# Fitting a minibinder to Alba

A protein surface that mixes oily side chains with charged and polar ones poses a double problem: a binder must cover the oily parts without burying polar groups that have no partner. The target here is the DNA/RNA-binding protein Alba from Candidatus Micrarchaeota, and the binder is a helical miniprotein of 89 residues.

Target sequence: MADEMNVANDETRTEEEGRKTNETNIVYIGKKPTMNYVLAVVTQFNNGMNEVSIKARGNSISKAVDVKEIVINKFLTDVKQKDISTASEELTNEDGSKSKVSSINITLMK

Starting binder: DSEAEKEIRLAEALVKEYLPEHPGNRRVRRLIRRLISFFIRDAENGKIPDGEFAEFFEEVKKLPPDDRDFIYRLYRLLRRFIRRFRRRQ

Computed backbone of the complex, before any changes:
């Protein structure tokens, strides 16, 4: 449909997830407004996914929780939290040094 | 009700939550109304003029990145019901 316009495919998808036919059901939380991620999750369920994972690190973890609550309580009340897991992850900084950051993975299912 | 009606209600609910948090939202609101109008017209009549749709996306490209991203995602949510706005070239 909009492939000629190339608008939705290029700018929207490059920050969050792969675009191929084997696209995963994961929404990575970044610096966009909370509702952008709510819409991404809602869209995946409306496209037929039975499970969607919300993943975030560090300061984005609070937003991931907000996204989950908004999806479940306001938009898709037939969706439930299947699982929440957390971890401490090691990142390599630009200067080669190491940092630890908390991460969260929230799995939602129909 | 129909799947199209559910999608319209869902889209309208998402828009209602989005707009109050974005102070420069008058242009975004206008473009969102046009997008929802395209969806309704396509569901009812099956055709949207190519020029009108192209003009819409040119306006979307001018938006701030976060607003542009929201509209693109809203488009992807609704595109199952925008019947045959496909390649026209």
């Amino acid at each position: 449909m909009a492939d000629e316009m190339n608008v939705a495919n290029d700018e929207t998808r490059t920050e969050e997830e792969g675009r191929k036919t084997n696209e995963t059901n994961i929404v990575y939380i970044g610096k966009k407004p909370t509702m952008n991620y709510v819409l991404a999750v809602v869209t995946q369920f409306n496209n037929g996914m039975n499970e969607v994972s919300i993943k975030a690190r560090g300061n984005s973890i609070s937003k991931a929780v907000d996204v989950k609550e908004i999806v479940i309580n306001k938009f898709l009340t037939d969706v439930k939290q299947k699982d929440i897991s957390t971890a401490s992850e090691e990142l390599t900084n630009e200067d080669g040094s190491k940092s630890k950051v908390s991460s969260i993975n929230i799995t939602l299912m129909k | 009700d129909s799947e199209a009606e559910k999608e319209i209600r869902l889209a309208e609910a998402l828009v209602k939550e989005y707009l109050p948090e974005h102070p420069g939202n008058r242009r975004v609101r206008r473009l969102i109304r046009r997008l929802i109008s395209f969806f309704i017209r396509d569901a009812e009549n099956g055709k949207i003029p190519d020029g009108e749709f192209a003009e819409f996306f040119e306006e979307v490209k001018k938006l701030p990145p976060d607003d542009r991203d929201f509209i693109y995602r809203l488009y992807r949510l609704l595109r199952r019901f925008i019947r045959r706005f496909r390649r026209r070239q």

Every structure and binding outcome here is predicted; none is measured. Each variant is built on the current lead, the best design so far, and residues belong to the binder unless marked as the target's.

## Helices 3 and 4

What happens with Arg73→Gly in helix 4? It gives a predicted gain and becomes the current lead. The starting binder has no reliable placement, whereas this variant docks with Gly73 grazing target Leu39 and Thr43. Removing a long, charged side chain probably lets the helix approach this surface.

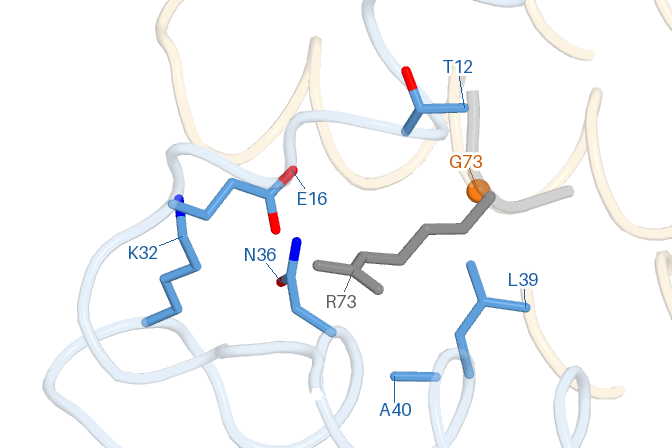
Arg73→Gly near target Lys32, Asn36 and Leu39, with the old side chain gray, the new residue orange and target residues blue. Each close-up shows one of several predicted models, with close polar atoms joined by dashes; only those that persist from model to model count as bonds in the text.

How does Leu77→Met, a turn further along, fare? It scores level with the current lead, so leucine stays. Leu77 rests against target Asn46, while methionine meets target Leu39. The two hydrophobic side chains seem to serve about equally well.

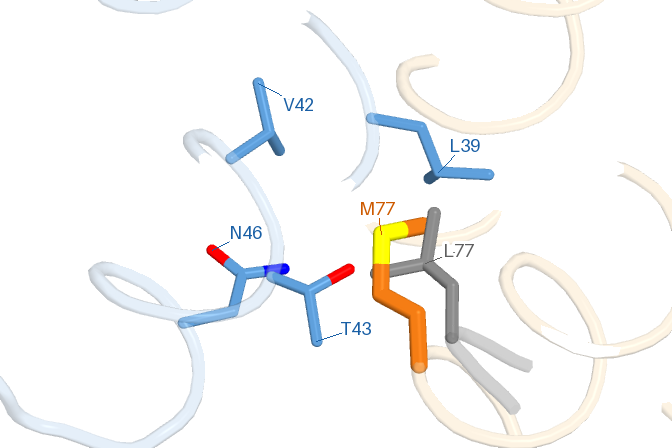
Leu77→Met with target Leu39, Val42, Thr43 and Asn46.

What does Asp50→Glu do in helix 3? The calculation favors it, and it is kept. Neither acid holds a lasting contact with the target. The binder changes position, but the contacts do not explain the gain.

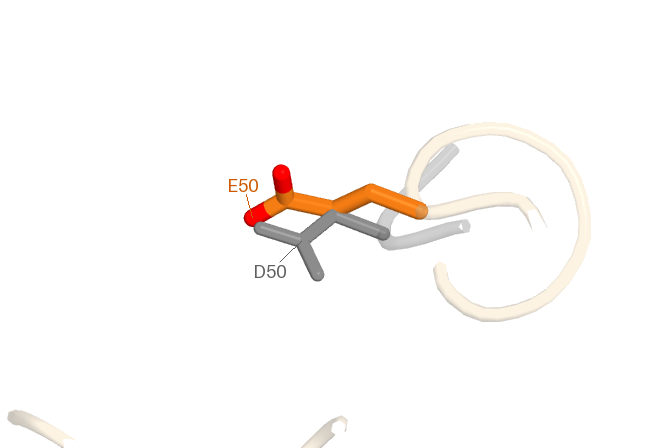
Asp50→Glu, with the old binder laid onto the new pose and no target residue close enough to draw.

## Helix 1 and the helix 3–4 flank

What comes of Pro20→Arg in helix 1 with His22→Gln in the following loop? Predicted binding is stronger, and both carry forward. Pro20 has no regular partner, while Arg20 lies near the like charge of target Lys74. Gln22 touches target Pro33 more lightly than histidine does. Neither change obviously accounts for the result.

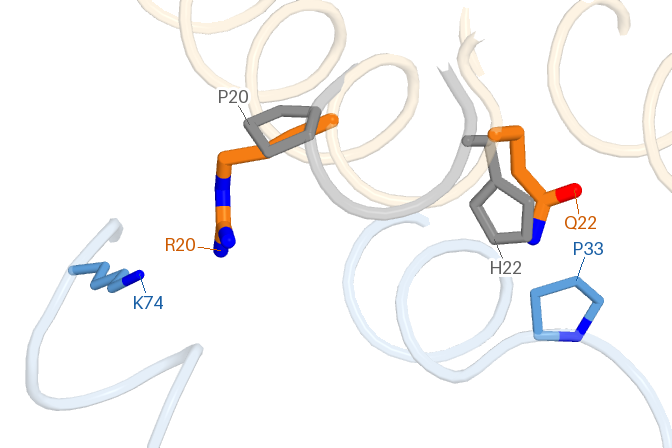
Pro20→Arg and His22→Gln with target Pro33 and Lys74.

How about Phe53→Tyr in helix 3 with Leu77→Asp? The pair brings a large predicted loss and is dropped. Phe53 has no stable contact, but Leu77 now lies against target Leu39, Thr43 and Asn46, and the variant cannot be placed reliably. Burying a carboxylate there is the likelier cause, though the mutations are not separated.

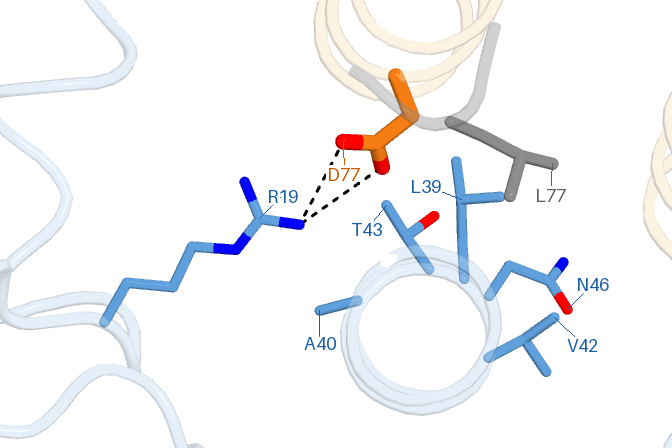
Leu77→Asp with target Leu39, Val42, Thr43 and Asn46.

What is the effect of Ala54→Arg in helix 3? Predicted binding is about the same, and the current lead stands. Alanine brushes target Met5, whereas arginine forms a salt bridge with target Asp3. The binder shifts, bringing Phe53 onto target Glu4 and Phe57 onto target Val7. Added contacts need not mean a predicted gain.

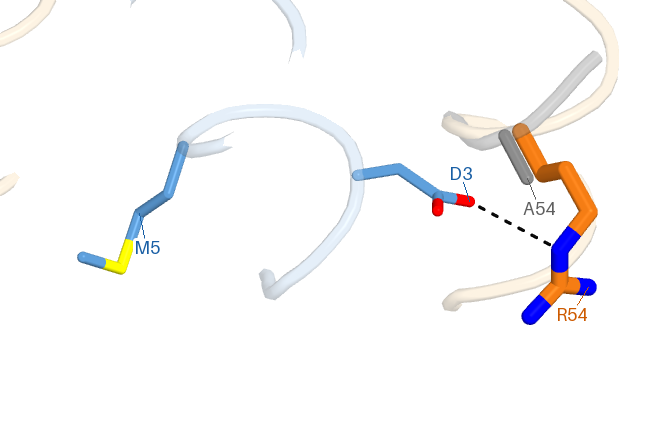
Ala54→Arg with target Asp3 and Met5.

And if Ala54→Arg comes with Ala13→Arg in helix 1 and Arg84→Gln in helix 4? This variant scores above the current lead and replaces it. Arg13 keeps alanine's packing against target Phe75 and adds a hydrogen bond to the backbone of target Lys74. Arg54 and Gln84 have no steady partners. Elsewhere, Tyr72 gains packing with target Ala8, and Leu10 loses it with target Phe75. Arg13 is a plausible contributor, but is never tested alone.

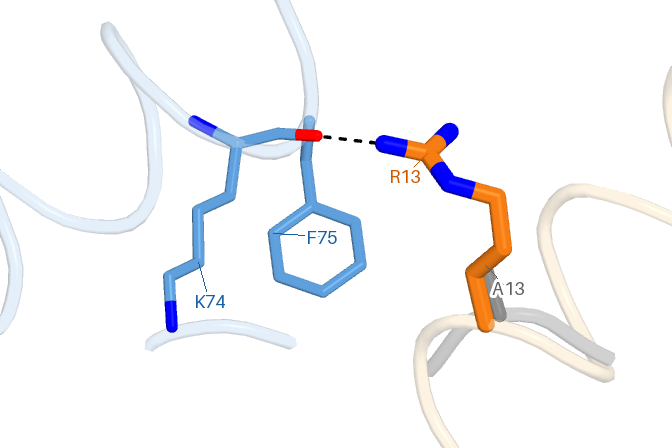
Ala13→Arg with target Lys74 and Phe75.

What follows from Phe70→Asn and Arg76→Lys in helix 4? The calculation strongly disfavors them, and neither is kept. In the current lead, Phe70 covers target Asn36 and Leu39, and Arg76 forms a salt bridge with target Asp10; the variant finds no convincing fit. Since lysine preserves the charge, losing the aromatic ring may matter more.

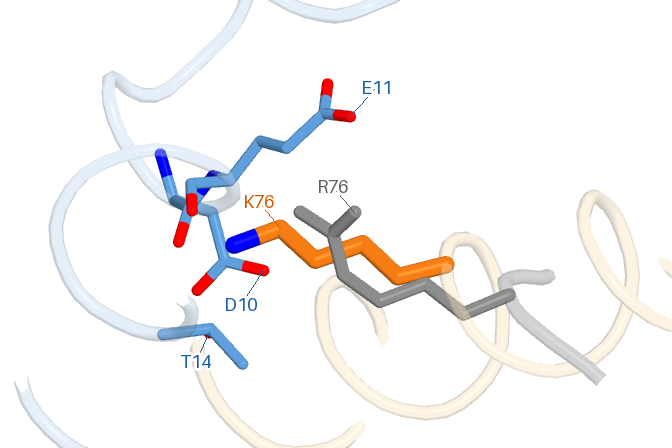
Arg76→Lys, laid onto the earlier design's pose, with target Asp10, Glu11 and Thr14.

## Around target Pro33 and Met35

How do Glu21→Asp in helix 1 and Tyr72→Lys in helix 4 fare? Predicted binding is weaker, so both are discarded. Glu21 sits against target Pro33 and Thr34, hydrogen bonding to that threonine and to the backbone of target Thr34 and Met35. Aspartate, one carbon shorter, holds none of these contacts, presumably for lack of reach. Position 72 also trades target Ala8 for target Met5, and the shifted binder loses packing at Gln22 and Leu77, so the cause may be shared.

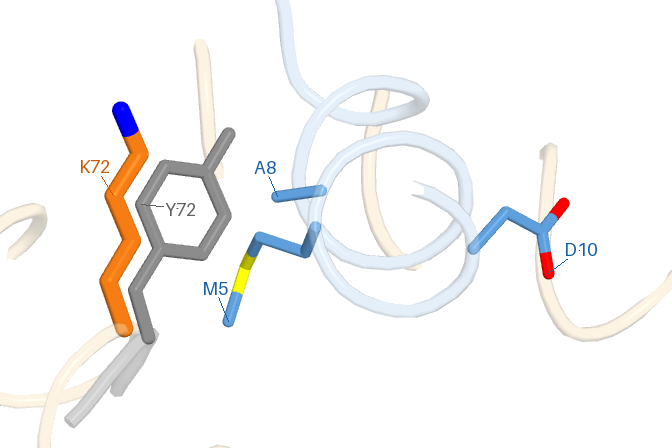
Tyr72→Lys with target Met5, Ala8 and Asp10.

What about Glu17→Lys with Tyr18→Phe in helix 1? They score far below the current lead, which stays. Glu17 lies against target Met35 and Phe75 and forms a salt bridge with target Lys74, while Tyr18 also meets target Met35. The variant has no dependable docking. Reversing the charge probably turns attraction into repulsion, although the lost tyrosine hydroxyl could contribute.

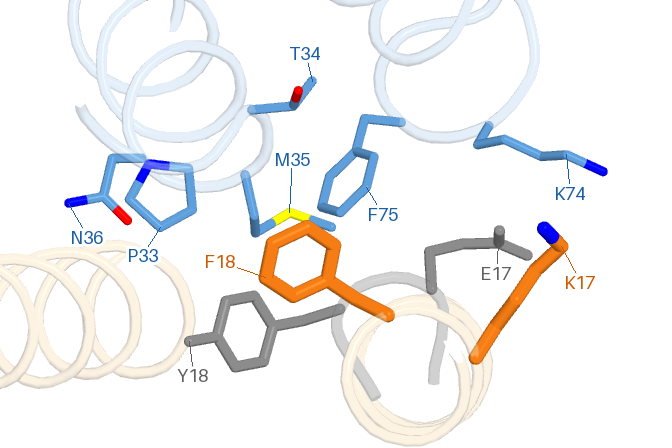
Glu17→Lys and Tyr18→Phe with target Pro33, Met35, Lys74 and Phe75.

What do Tyr18→Glu, Phe53→Val and Phe70→Tyr do together? They cause a large predicted loss and are set aside. Tyr18 and Phe70 normally cover target Met35, Asn36 and Leu39 between them, while Phe53 has no regular partner. After mutation, the binder's placement is uncertain. A new charge and a new hydroxyl may both be costly to bury on this largely oily patch.

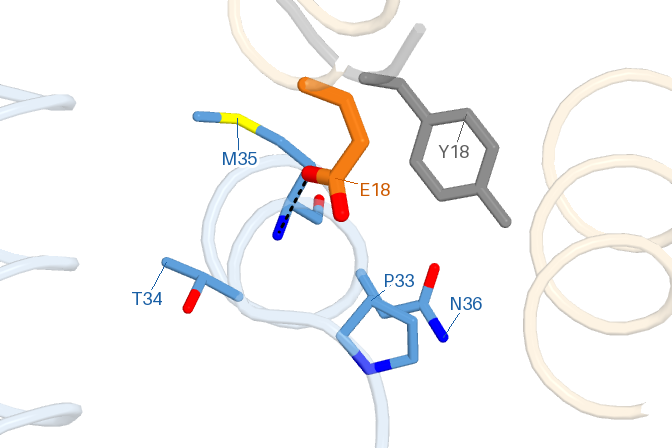
Tyr18→Glu with target Pro33, Thr34, Met35 and Asn36.

## Around target Val42 and Asn46

What results from Leu10→Met in helix 1 and Ile32→Leu in helix 2? The pair is favored by the calculation and joins the current lead. Leu10 skims target Val42, Asn46 and Phe75; methionine skims target Val42, Phe75 and Leu76. Neither residue at position 32 engages the target. Phe70 gains target Met35, but Glu7 loses a hydrogen bond to target Asn46, and Tyr72 and Leu77 lose packing. This mixed exchange offers no clear explanation.

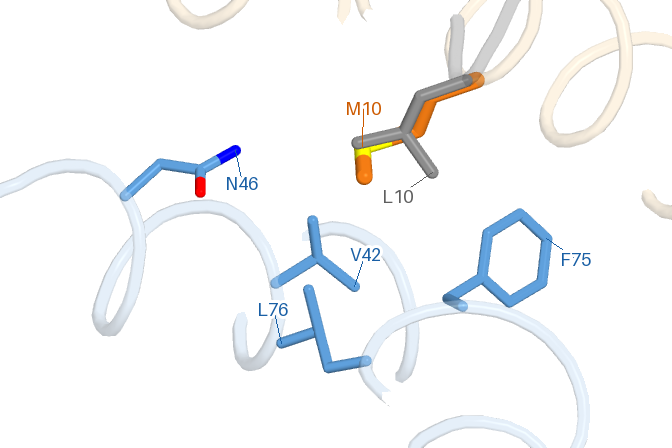
Leu10→Met with target Val42, Asn46, Phe75 and Leu76.

How do Arg68→Lys and Phe81→Ile in helix 4 compare? The prediction hardly changes, and neither is adopted. Position 68 has no lasting contact either way, and isoleucine only brushes target Asn46, where phenylalanine packs. As the binder shifts, Glu7, Met10 and Leu14 gain contacts while Tyr18 leaves target Pro33, so the changes may cancel.

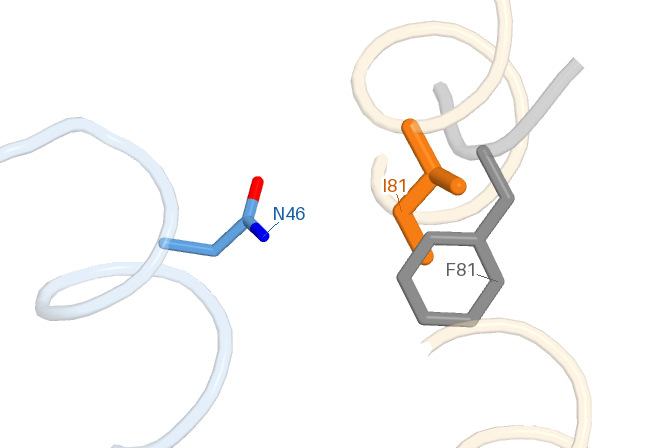
Phe81→Ile with target Asn46.

## Across target Met35, Leu39 and Phe75

What happens with Phe53→Trp and Phe70→Ile? Predicted binding is far weaker, and the current lead is retained. Phe53 only grazes target Met1, whereas Phe70 spans target Met35, Asn36 and Leu39. No trustworthy complex emerges for the variant. Branched isoleucine may be a poor substitute for a flat ring, though the bulky tryptophan cannot be excluded.

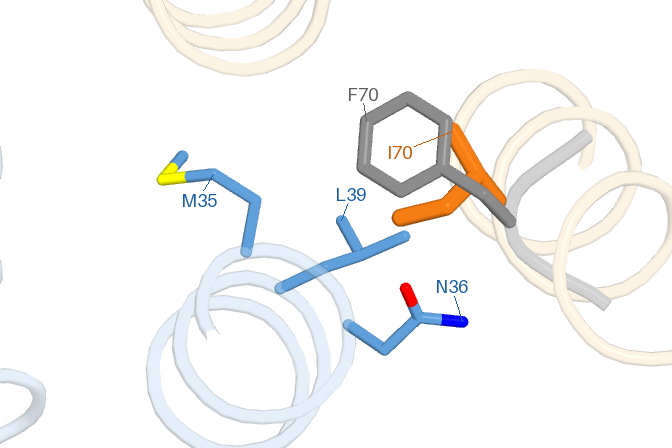
Phe70→Ile with target Met35, Asn36 and Leu39.

What does the reversal Gly73→Arg do now? It scores far below the current lead, so glycine remains. Glycine lightly touches target Leu39, but arginine finds no stable partner. The binder moves, breaking Arg13's hydrogen bond and separating Glu17 from target Phe75 and Tyr18 from target Pro33. This suggests that position 73 has little room for a long side chain.

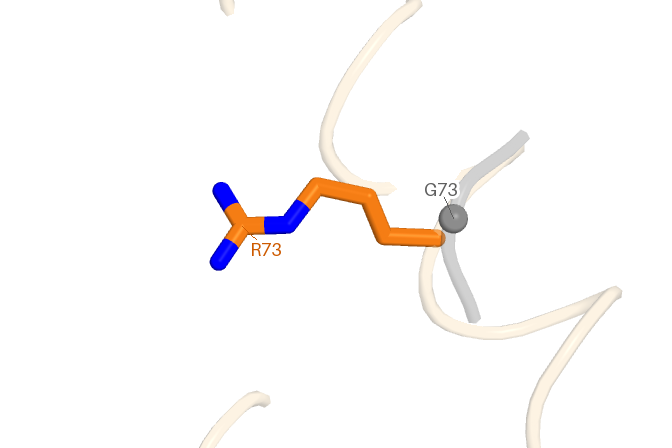
Gly73→Arg, with the old binder laid onto the new pose and no target residue close enough to draw.

How does Leu14→Val fare in helix 1? It is heavily disfavored and is not kept. Leucine rests on target Phe75; valine meets target Met35 as well, in a shifted arrangement where Leu77 gains target Val42. These contacts do not explain the loss, though valine's shorter reach and lower helix propensity might.

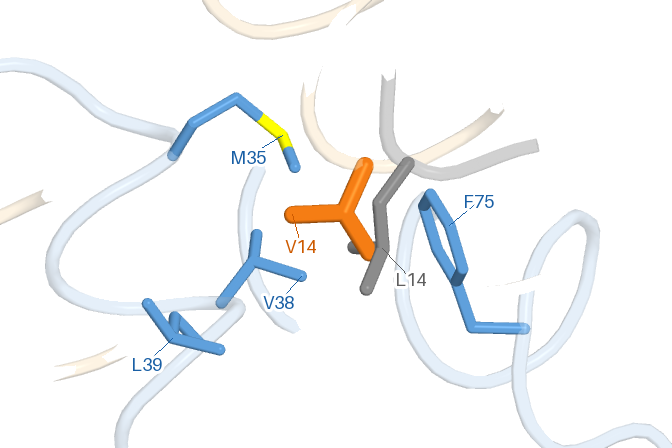
Leu14→Val with target Met35, Val38, Leu39 and Phe75.

What comes of Tyr18→Met, Phe53→Ile and, in helix 4, Asp66→Gln? The predicted loss is large, and none carries forward. Methionine keeps tyrosine's contact with target Met35 but misses target Pro33. Gln66, like aspartate, meets target Pro33 and makes a backbone hydrogen bond to target Asn36. The binder shifts, with position 53 leaving target Met1 and Leu77 leaving target Leu39. The missing tyrosine ring is one possible cause.

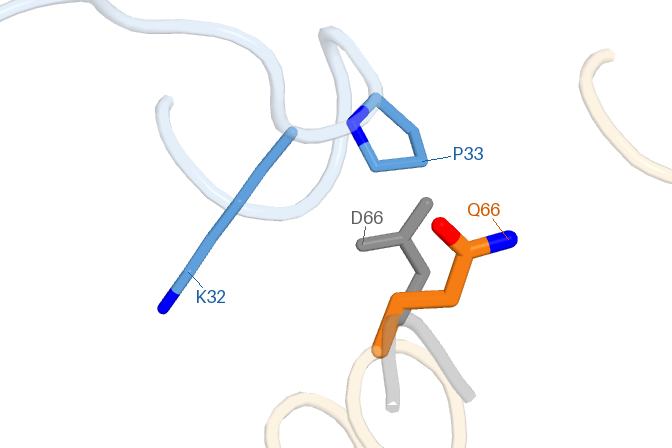
Asp66→Gln with target Lys32 and Pro33.

## The whole interface

The best design carries Leu10→Met, Ala13→Arg, Pro20→Arg, His22→Gln, Ile32→Leu, Asp50→Glu, Ala54→Arg, Arg73→Gly and Arg84→Gln. It scores far above the start, and its interface is predicted with confidence.

Final binder: DSEAEKEIRMAERLVKEYLREQPGNRRVRRLLRRLISFFIRDAENGKIPEGEFREFFEEVKKLPPDDRDFIYGLYRLLRRFIRQFRRRQ

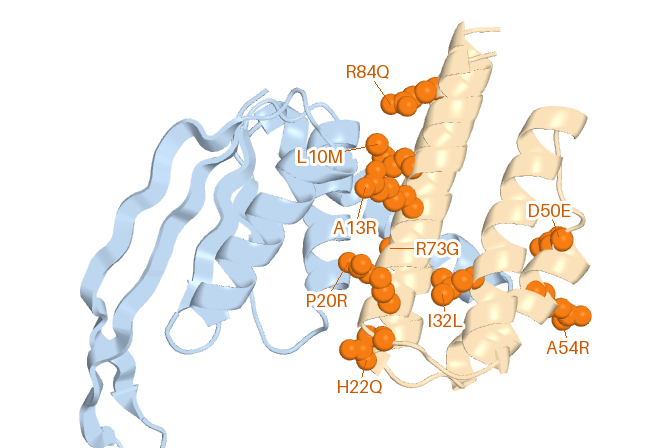
The final complex, with the target pale blue, the binder pale orange and side chains that differ from the start as orange spheres.

The predictions favor a binder that covers target Pro33, Met35, Leu39 and Phe75 with helices 1 and 4. That means leucine at 14, tyrosine at 18, phenylalanine at 70, leucine or methionine at 77, and glycine at 73, probably for close approach.

Around this center, they favor long polar side chains: Arg13 and Glu17 for target Lys74, and Glu21 for the backbone of target Thr34 and Met35. Modelled salt bridges also join Lys61, Asp69 and Arg76 to target Glu4, Lys32 and Glu11, respectively.

The clearest changes to avoid are arginine at 73 and valine at 14, each disfavored on its own. Less certainly, because the evidence comes from combined mutations, the predictions argue against acids at 18 or 77, lysine at 17, a shorter side chain at 21, and replacing Tyr18 or Phe70.